User: A phenylalanine lines the groove between a strand and a helix of small ubiquitin-related modifier 3 (SUMO3). How does my 71-residue minibinder sit against that site?

Target: MSEEKPKEGVKTENDHINLKVAGQDGSVVQFKIKRHTPLSKLMKAYCERQGLSMRQIRFRFDGQPINETDTPAQLEMEDEDTIDVFQQQTGGTASRASVPTPSHFPDICY

Starting binder: LRRYRARAEIDKNGNLYIFLYAVDENGNEEMVSYFVWDPYYRVWIWKDADEGLEVPFTPLEFRRFMRRILQ

Co-folded model of the target and the binder:
Amino acid sequence: MSEEKPKEGVKTENDHINLKVAGQDGSVVQFKIKRHTPLSKLMKAYCERQGLSMRQIRFRFDGQPINETDTPAQLEMEDEDTIDVFQQQTGGTASRASVPTPSHFPDICY
Amino acid sequence: LRRYRARAEIDKNGNLYIFLYAVDENGNEEMVSYFVWDPYYRVWIWKDADEGLEVPFTPLEFRRFMRRILQ
């Protein structure tokens, strides 16, 4: 039985939100993450799950790069939000035979 | 090169767990994560040892992951 407290609005610390991580291959992996957990843990878990290197992919939320210390709470993420994953792959376009495109579409701008 | 070891356990309630340990050069084991079987959805739920991070694995994804990690 909870006691009354003078201040209200204390959030539950154990709430999870669902985040979708969308890969370029059309796959979607759904994570449950506490709002205070650093997103770096999600990014590492994704890489371990997929067998990818953190150095070869980039994670973006709402078009912005995700920093190692960012949390869902700090980025104001909501349930069912999507994180996009982009790889440093150039290919499929024959008209660019010599040089990969610098700053590919999926690349993080900043 | 990281080496991993997995151990299966069943708790009091019959829940099936697979714990994943990192093995250092001296043979010391440290649990890094675990999977718990969800019999209703028929998936493994992968959980981080330190934080509230969960991700579902289908049985196929689980086998592929474990094969990669336990090589």

Advisor: Every structure and every change in binding described here is a prediction, with no measurement behind it. A binder strand runs along the target's strand, with backbone hydrogen bonds from binder Gly52 and Glu54 to target Lys34 and Lys32. Binder Leu53 and Val55 rest against that phenylalanine, Phe31. On the target's helix, Lys41 and Arg49 form salt bridges with binder Asp48 and Glu61, respectively. Each trial mutates the binder and is compared with the current lead, initially this design.

User: What does Glu61→Trp do in the binder's helix?

Advisor: Predicted affinity decreases. Tryptophan lies against target Arg49, but the glutamate's salt bridge to it is gone and the pose shifts. Packing seems a poor substitute for pairing charges here.

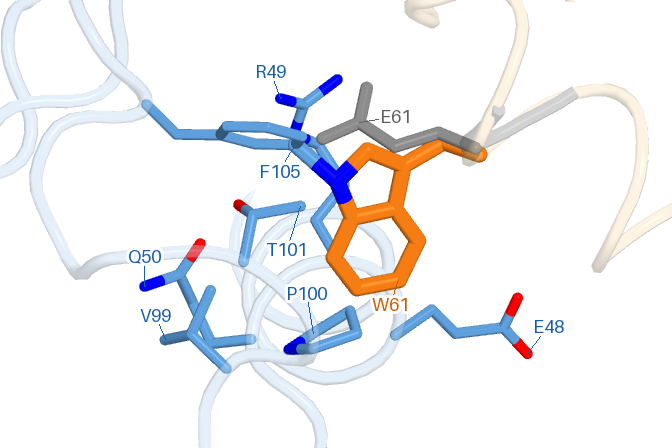
Glu61→Trp near target Glu48, Arg49 and Gln50, with the old side chain in gray overlaid on the new pose, the new one in orange and target residues in blue. Each close-up shows one of several predicted models, with close polar atoms joined by dashes; the discussion ignores those that don't recur across predictions.

User: And Glu61→Val?

Advisor: It ranks far lower. Valine is short and uncharged, so it cannot form the salt bridge to target Arg49. That loss may be the cause, but the variant cannot be placed reliably, so its contacts are unknown.

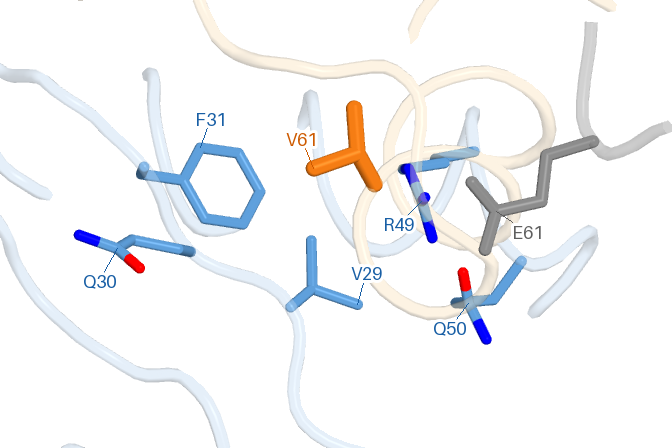
Glu61→Val, overlaid on the earlier pose, near target Phe31, Arg49 and Gln50.

User: What about Tyr4→Arg, in the first strand?

Advisor: Predicted affinity increases greatly. The tyrosine has no consistent contact with the target, whereas arginine's long, positive side chain forms a salt bridge with target Glu48. Binder Val55 also gains contact with target Arg49. The new charge pair plausibly steadies the binder against the helix, and this variant becomes the current lead.

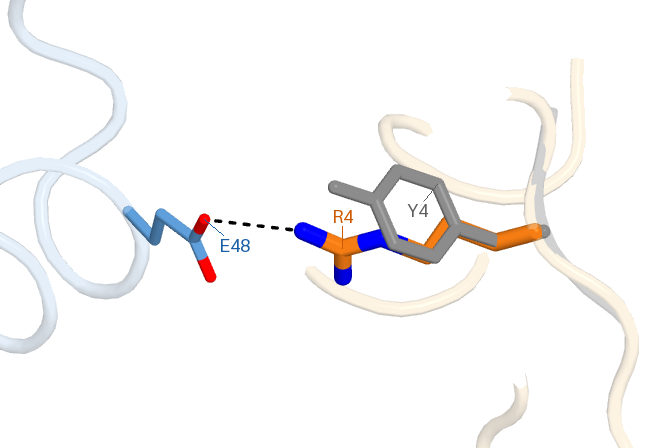
Tyr4→Arg beside target Glu48, with the old binder overlaid on the new pose.

User: How does Val55→Met fare, in the strand along the groove?

Advisor: The predicted effect is positive. Methionine keeps valine's contacts with target Phe31 and Arg49 and also reaches Ala45. A longer, flexible side chain probably fits the space between strand and helix better. Met55 joins Arg4 in the current lead.

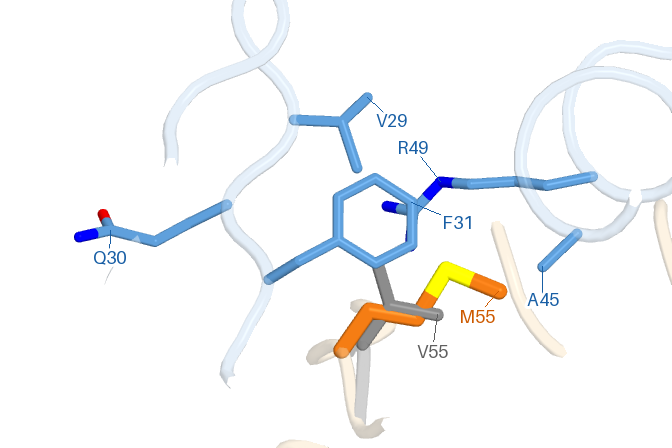
Val55→Met among target Phe31, Ala45 and Arg49.

User: Does Leu1→Tyr matter, at the binder's N-terminus?

Advisor: The rank is about the same. Neither side chain makes lasting contact with the target, which likely explains the indifference. Leu1 stays.

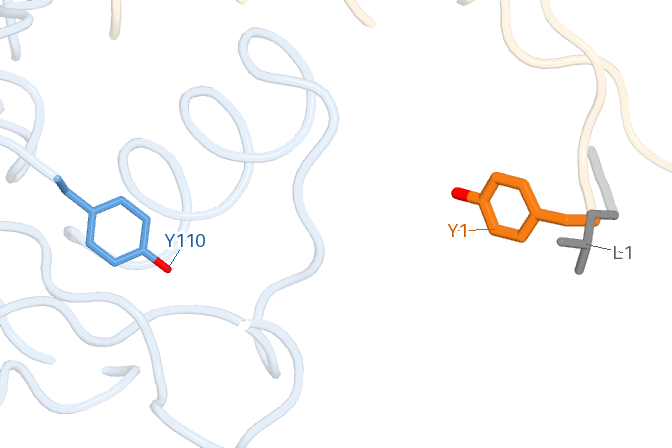
Leu1→Tyr, shown with target Tyr110.

User: What happens with Leu53→Ile, in the groove?

Advisor: Predicted affinity is essentially unchanged. Like leucine, isoleucine nestles against target Phe31, Ile33 and Leu42, though it loses contact with Lys41. This hydrophobic patch appears to accept either shape. The current lead keeps leucine.

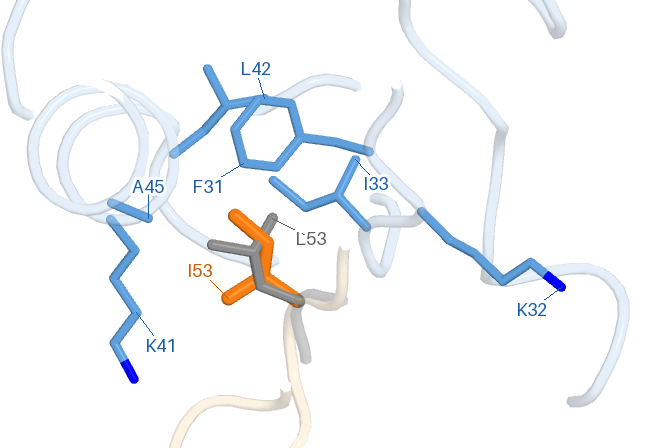
Leu53→Ile among target Phe31, Ile33, Lys41 and Leu42.

User: And Arg68→Tyr, near the end of the binder's helix?

Advisor: The predicted effect is neutral. Arginine hydrogen-bonds to the backbone of target Glu48 and Arg49 and touches Gly51. Tyrosine instead meets His104 and Phe105 in the target's tail, while binder Ile69 gains contact with target Glu48. Gains and losses may cancel, and Arg68 remains.

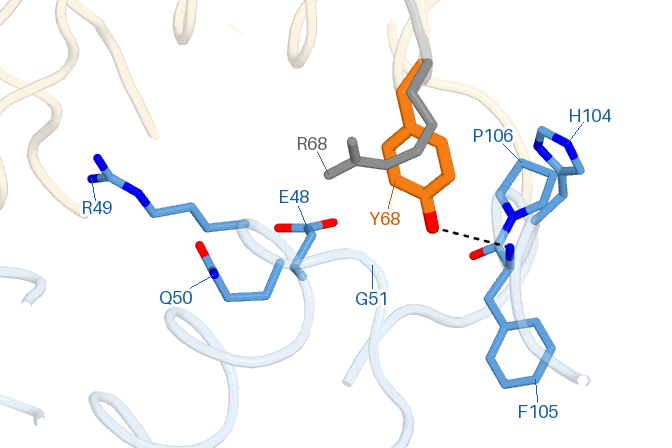
Arg68→Tyr with target Glu48, Arg49, Gly51, His104 and Phe105.

User: What does Leu53→Asp do?

Advisor: Predicted affinity decreases sharply. Aspartate still touches target Ile33, and forms a salt bridge with Lys41 and a hydrogen bond to the Lys34 backbone, but it leaves Phe31 and Leu42. Binder Gly52 loses its backbone pairing with target Lys34, and binder Trp46 and Asp50 lose target Ala45 and Lys41, respectively. New contacts elsewhere apparently cannot make up for putting a charge at a hydrophobic patch.

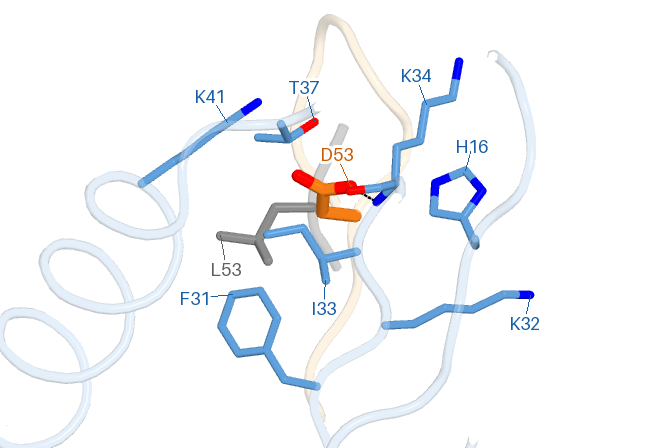
Leu53→Asp near target Phe31, Ile33, Lys34 and Lys41.

User: How about Arg4→Asp together with Arg68→Tyr?

Advisor: The pair ranks lower. Asp4 puts a negative charge near target Glu48, where arginine makes a salt bridge. Tyr68 gives up the hydrogen bonds to the target's backbone and only grazes Glu48. Since Arg68→Tyr alone is neutral, the charge reversal is the likelier cause.

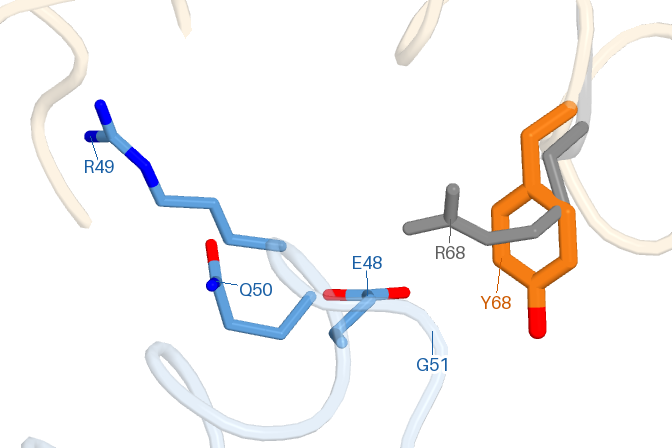
Arg68→Tyr in the double mutant, near target Glu48, Arg49 and Gly51.

User: What comes of Met55→Trp?

Advisor: The predicted effect is strongly negative. Tryptophan keeps methionine's contacts with target Phe31, Ala45 and Arg49 and adds Val29 and Tyr46, but binder Leu53 loses touch with target Lys41. The rigid ring may be too bulky for the strand to sit well, although the contacts alone do not explain so large a drop.

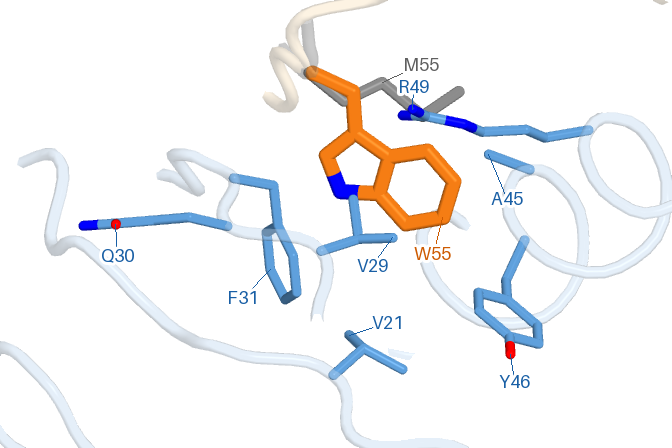
Met55→Trp among target Val29, Phe31, Ala45, Tyr46 and Arg49.

User: And Glu51→Gly with Gly52→Asp, in the loop before that strand?

Advisor: Predicted affinity increases. Asp52 keeps the backbone pairing with target Lys34, adds salt bridges to Lys34 and Lys41, and rests against Thr37 in place of glycine's hydrogen bond to it. Binder position 51 loses its backbone hydrogen bond to target His16 and now only brushes His16 and Lys34. Binder Asp48 also gains packing against target Lys41.

An acid between lysines is a natural match, and glycine may help the loop bend, but no trial separates the mutations. Both enter the current lead.

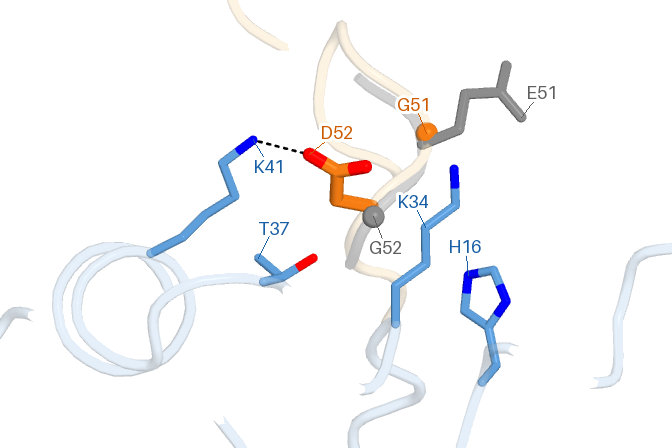
Glu51→Gly and Gly52→Asp with target His16, Lys34, Thr37 and Lys41.

User: With that loop in place, how does Leu53→Asp do?

Advisor: It again ranks far lower. Aspartate trades contact with target Phe31 and Leu42 for polar bonds to Lys34 and Lys41. Binder Asp52 loses its backbone pairing with target Lys34, and binder Asp50 its salt bridge. An acid seems to suit the loop but not the hydrophobic site one residue along.

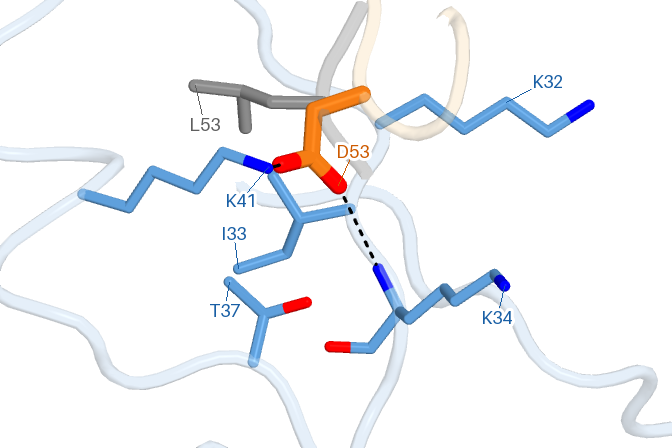
Leu53→Asp near target Ile33, Lys34 and Lys41, with the old binder overlaid on the new pose.

User: What about Phe57→Trp, further along the strand?

Advisor: The predicted effect is negative. Both rings lie against target Arg49, so the contacts do not account for the difference. The larger ring may simply be harder to accommodate.

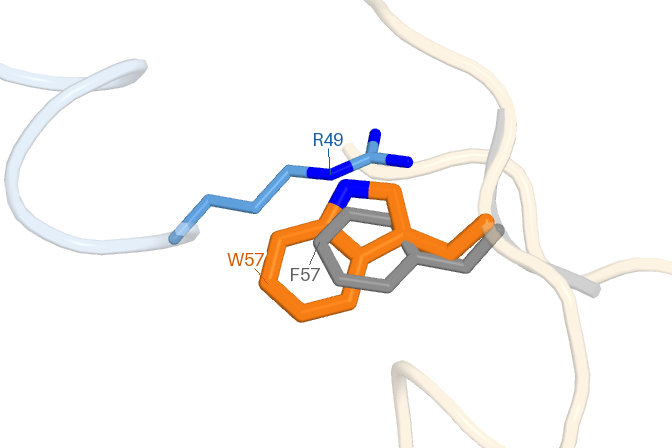
Phe57→Trp beside target Arg49.

User: How does Leu53→Val compare?

Advisor: It ranks about level with the current lead. The pose shifts, yet valine meets the same target residues: Phe31, Ile33, Lys41 and Leu42. Aliphatic character seems to matter more than exact size here. Leucine is retained.

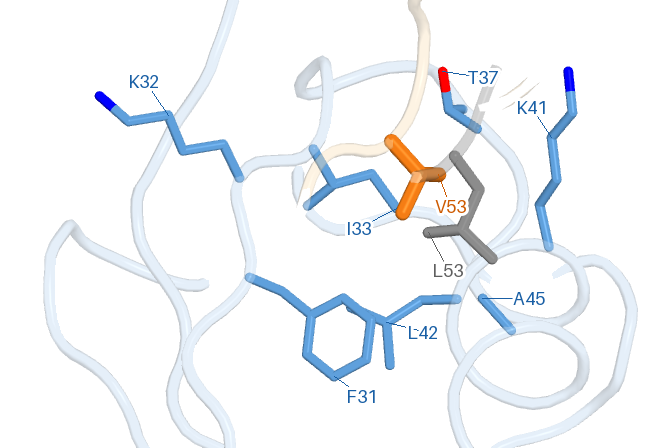
Leu53→Val among target Phe31, Ile33, Lys41 and Leu42.

User: And Met55→Gln?

Advisor: Predicted affinity holds steady. Glutamine still touches target Phe31, loses Ala45, and hydrogen-bonds to Arg49 instead of packing against it. It resembles methionine in length and flexibility, and the new bond may offset the lost packing. Met55 stays.

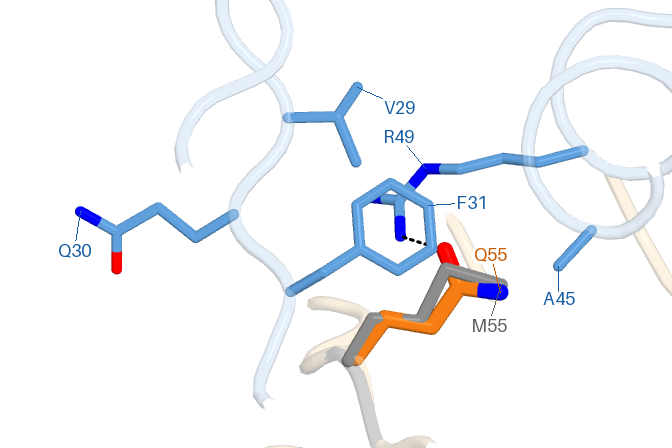
Met55→Gln near target Phe31, Ala45 and Arg49, with the old binder overlaid on the new pose.

User: What does Asp50→Gln do in the loop?

Advisor: There is no appreciable predicted effect. The salt bridge to target Lys41 becomes a hydrogen bond. Binder Asp48 and Asp52 also pair with that lysine, which may make this charge dispensable. The mutation is not carried forward.

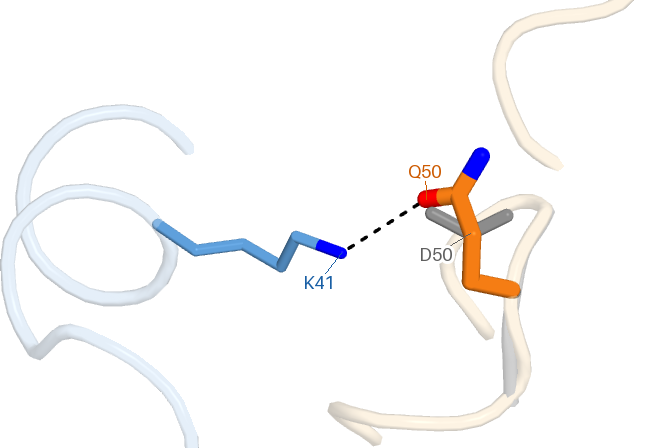
Asp50→Gln beside target Lys41.

User: What if Asp50→Gln comes with Phe57→Tyr?

Advisor: Together they rank about the same as the current lead. Gln50 again swaps the salt bridge to target Lys41 for a hydrogen bond, and tyrosine lies against target Arg49 as phenylalanine does. The added hydroxyl appears tolerated, but neither mutation is kept.

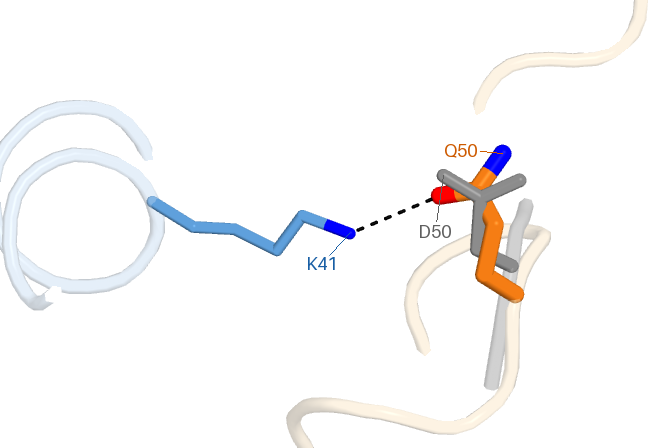
Asp50→Gln in the double mutant, beside target Lys41.

User: How does Met55→Glu turn out?

Advisor: Predicted affinity decreases. Glutamate keeps contact with target Phe31 and Arg49 and adds a salt bridge to Arg49, while losing Ala45. Glutamine loses that contact too without ranking lower, so the likelier cost is stripping water from a charge in the groove.

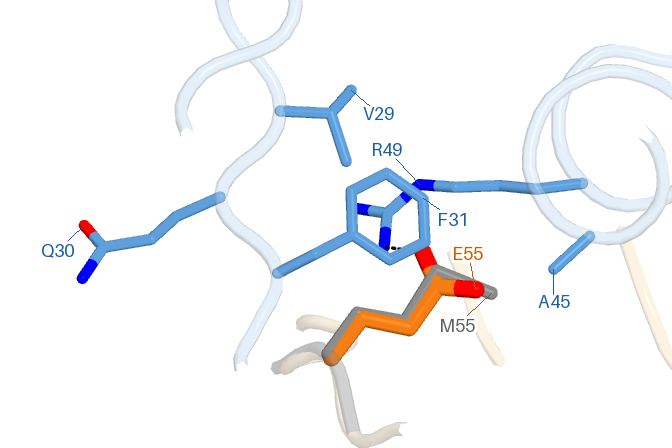
Met55→Glu among target Phe31, Ala45 and Arg49.

User: Which design ranks highest overall?

Advisor: The one carrying Tyr4→Arg, Glu51→Gly, Gly52→Asp and Val55→Met. It ranks far higher than the start, and its interface is predicted with confidence.

Its sequence: LRRRRARAEIDKNGNLYIFLYAVDENGNEEMVSYFVWDPYYRVWIWKDADGDLEMPFTPLEFRRFMRRILQ

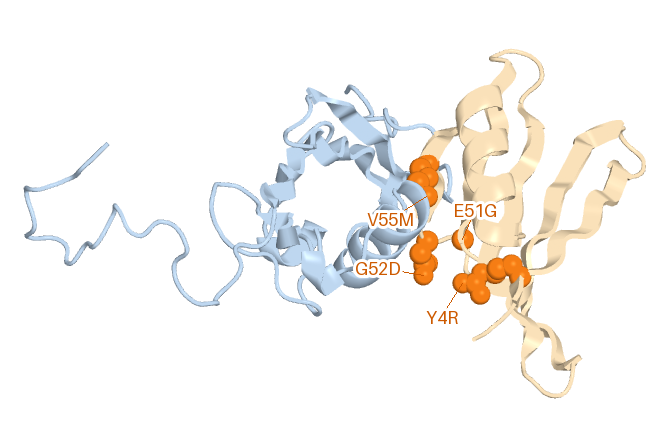
The whole final complex, with the target in pale blue, the binder in pale orange and the side chains that differ from the start as orange spheres.

User: So what does this target want from a binder?

Advisor: The predictions favor a binder whose backbone pairs with target Lys32 and Lys34 and whose side chains fill the groove at Phe31. Binder position 53 should be aliphatic, with leucine, isoleucine and valine ranking alike. Position 55 does best with a flexible, uncharged side chain such as methionine or glutamine.

Around the groove, they favor complementary charges: binder Arg4 facing target Glu48, binder Glu61 facing target Arg49, and an acidic binder loop, with Gly51 and Asp52 together, facing target Lys34 and Lys41. Phenylalanine or tyrosine suits binder position 57 against target Arg49, while binder positions 1, 50 and 68 tolerate the single mutations tried.

The predictions argue against an acid at binder position 53 or 55, tryptophan at 55 or 57, giving up the Glu61 salt bridge, and placing a negative charge beside target Glu48.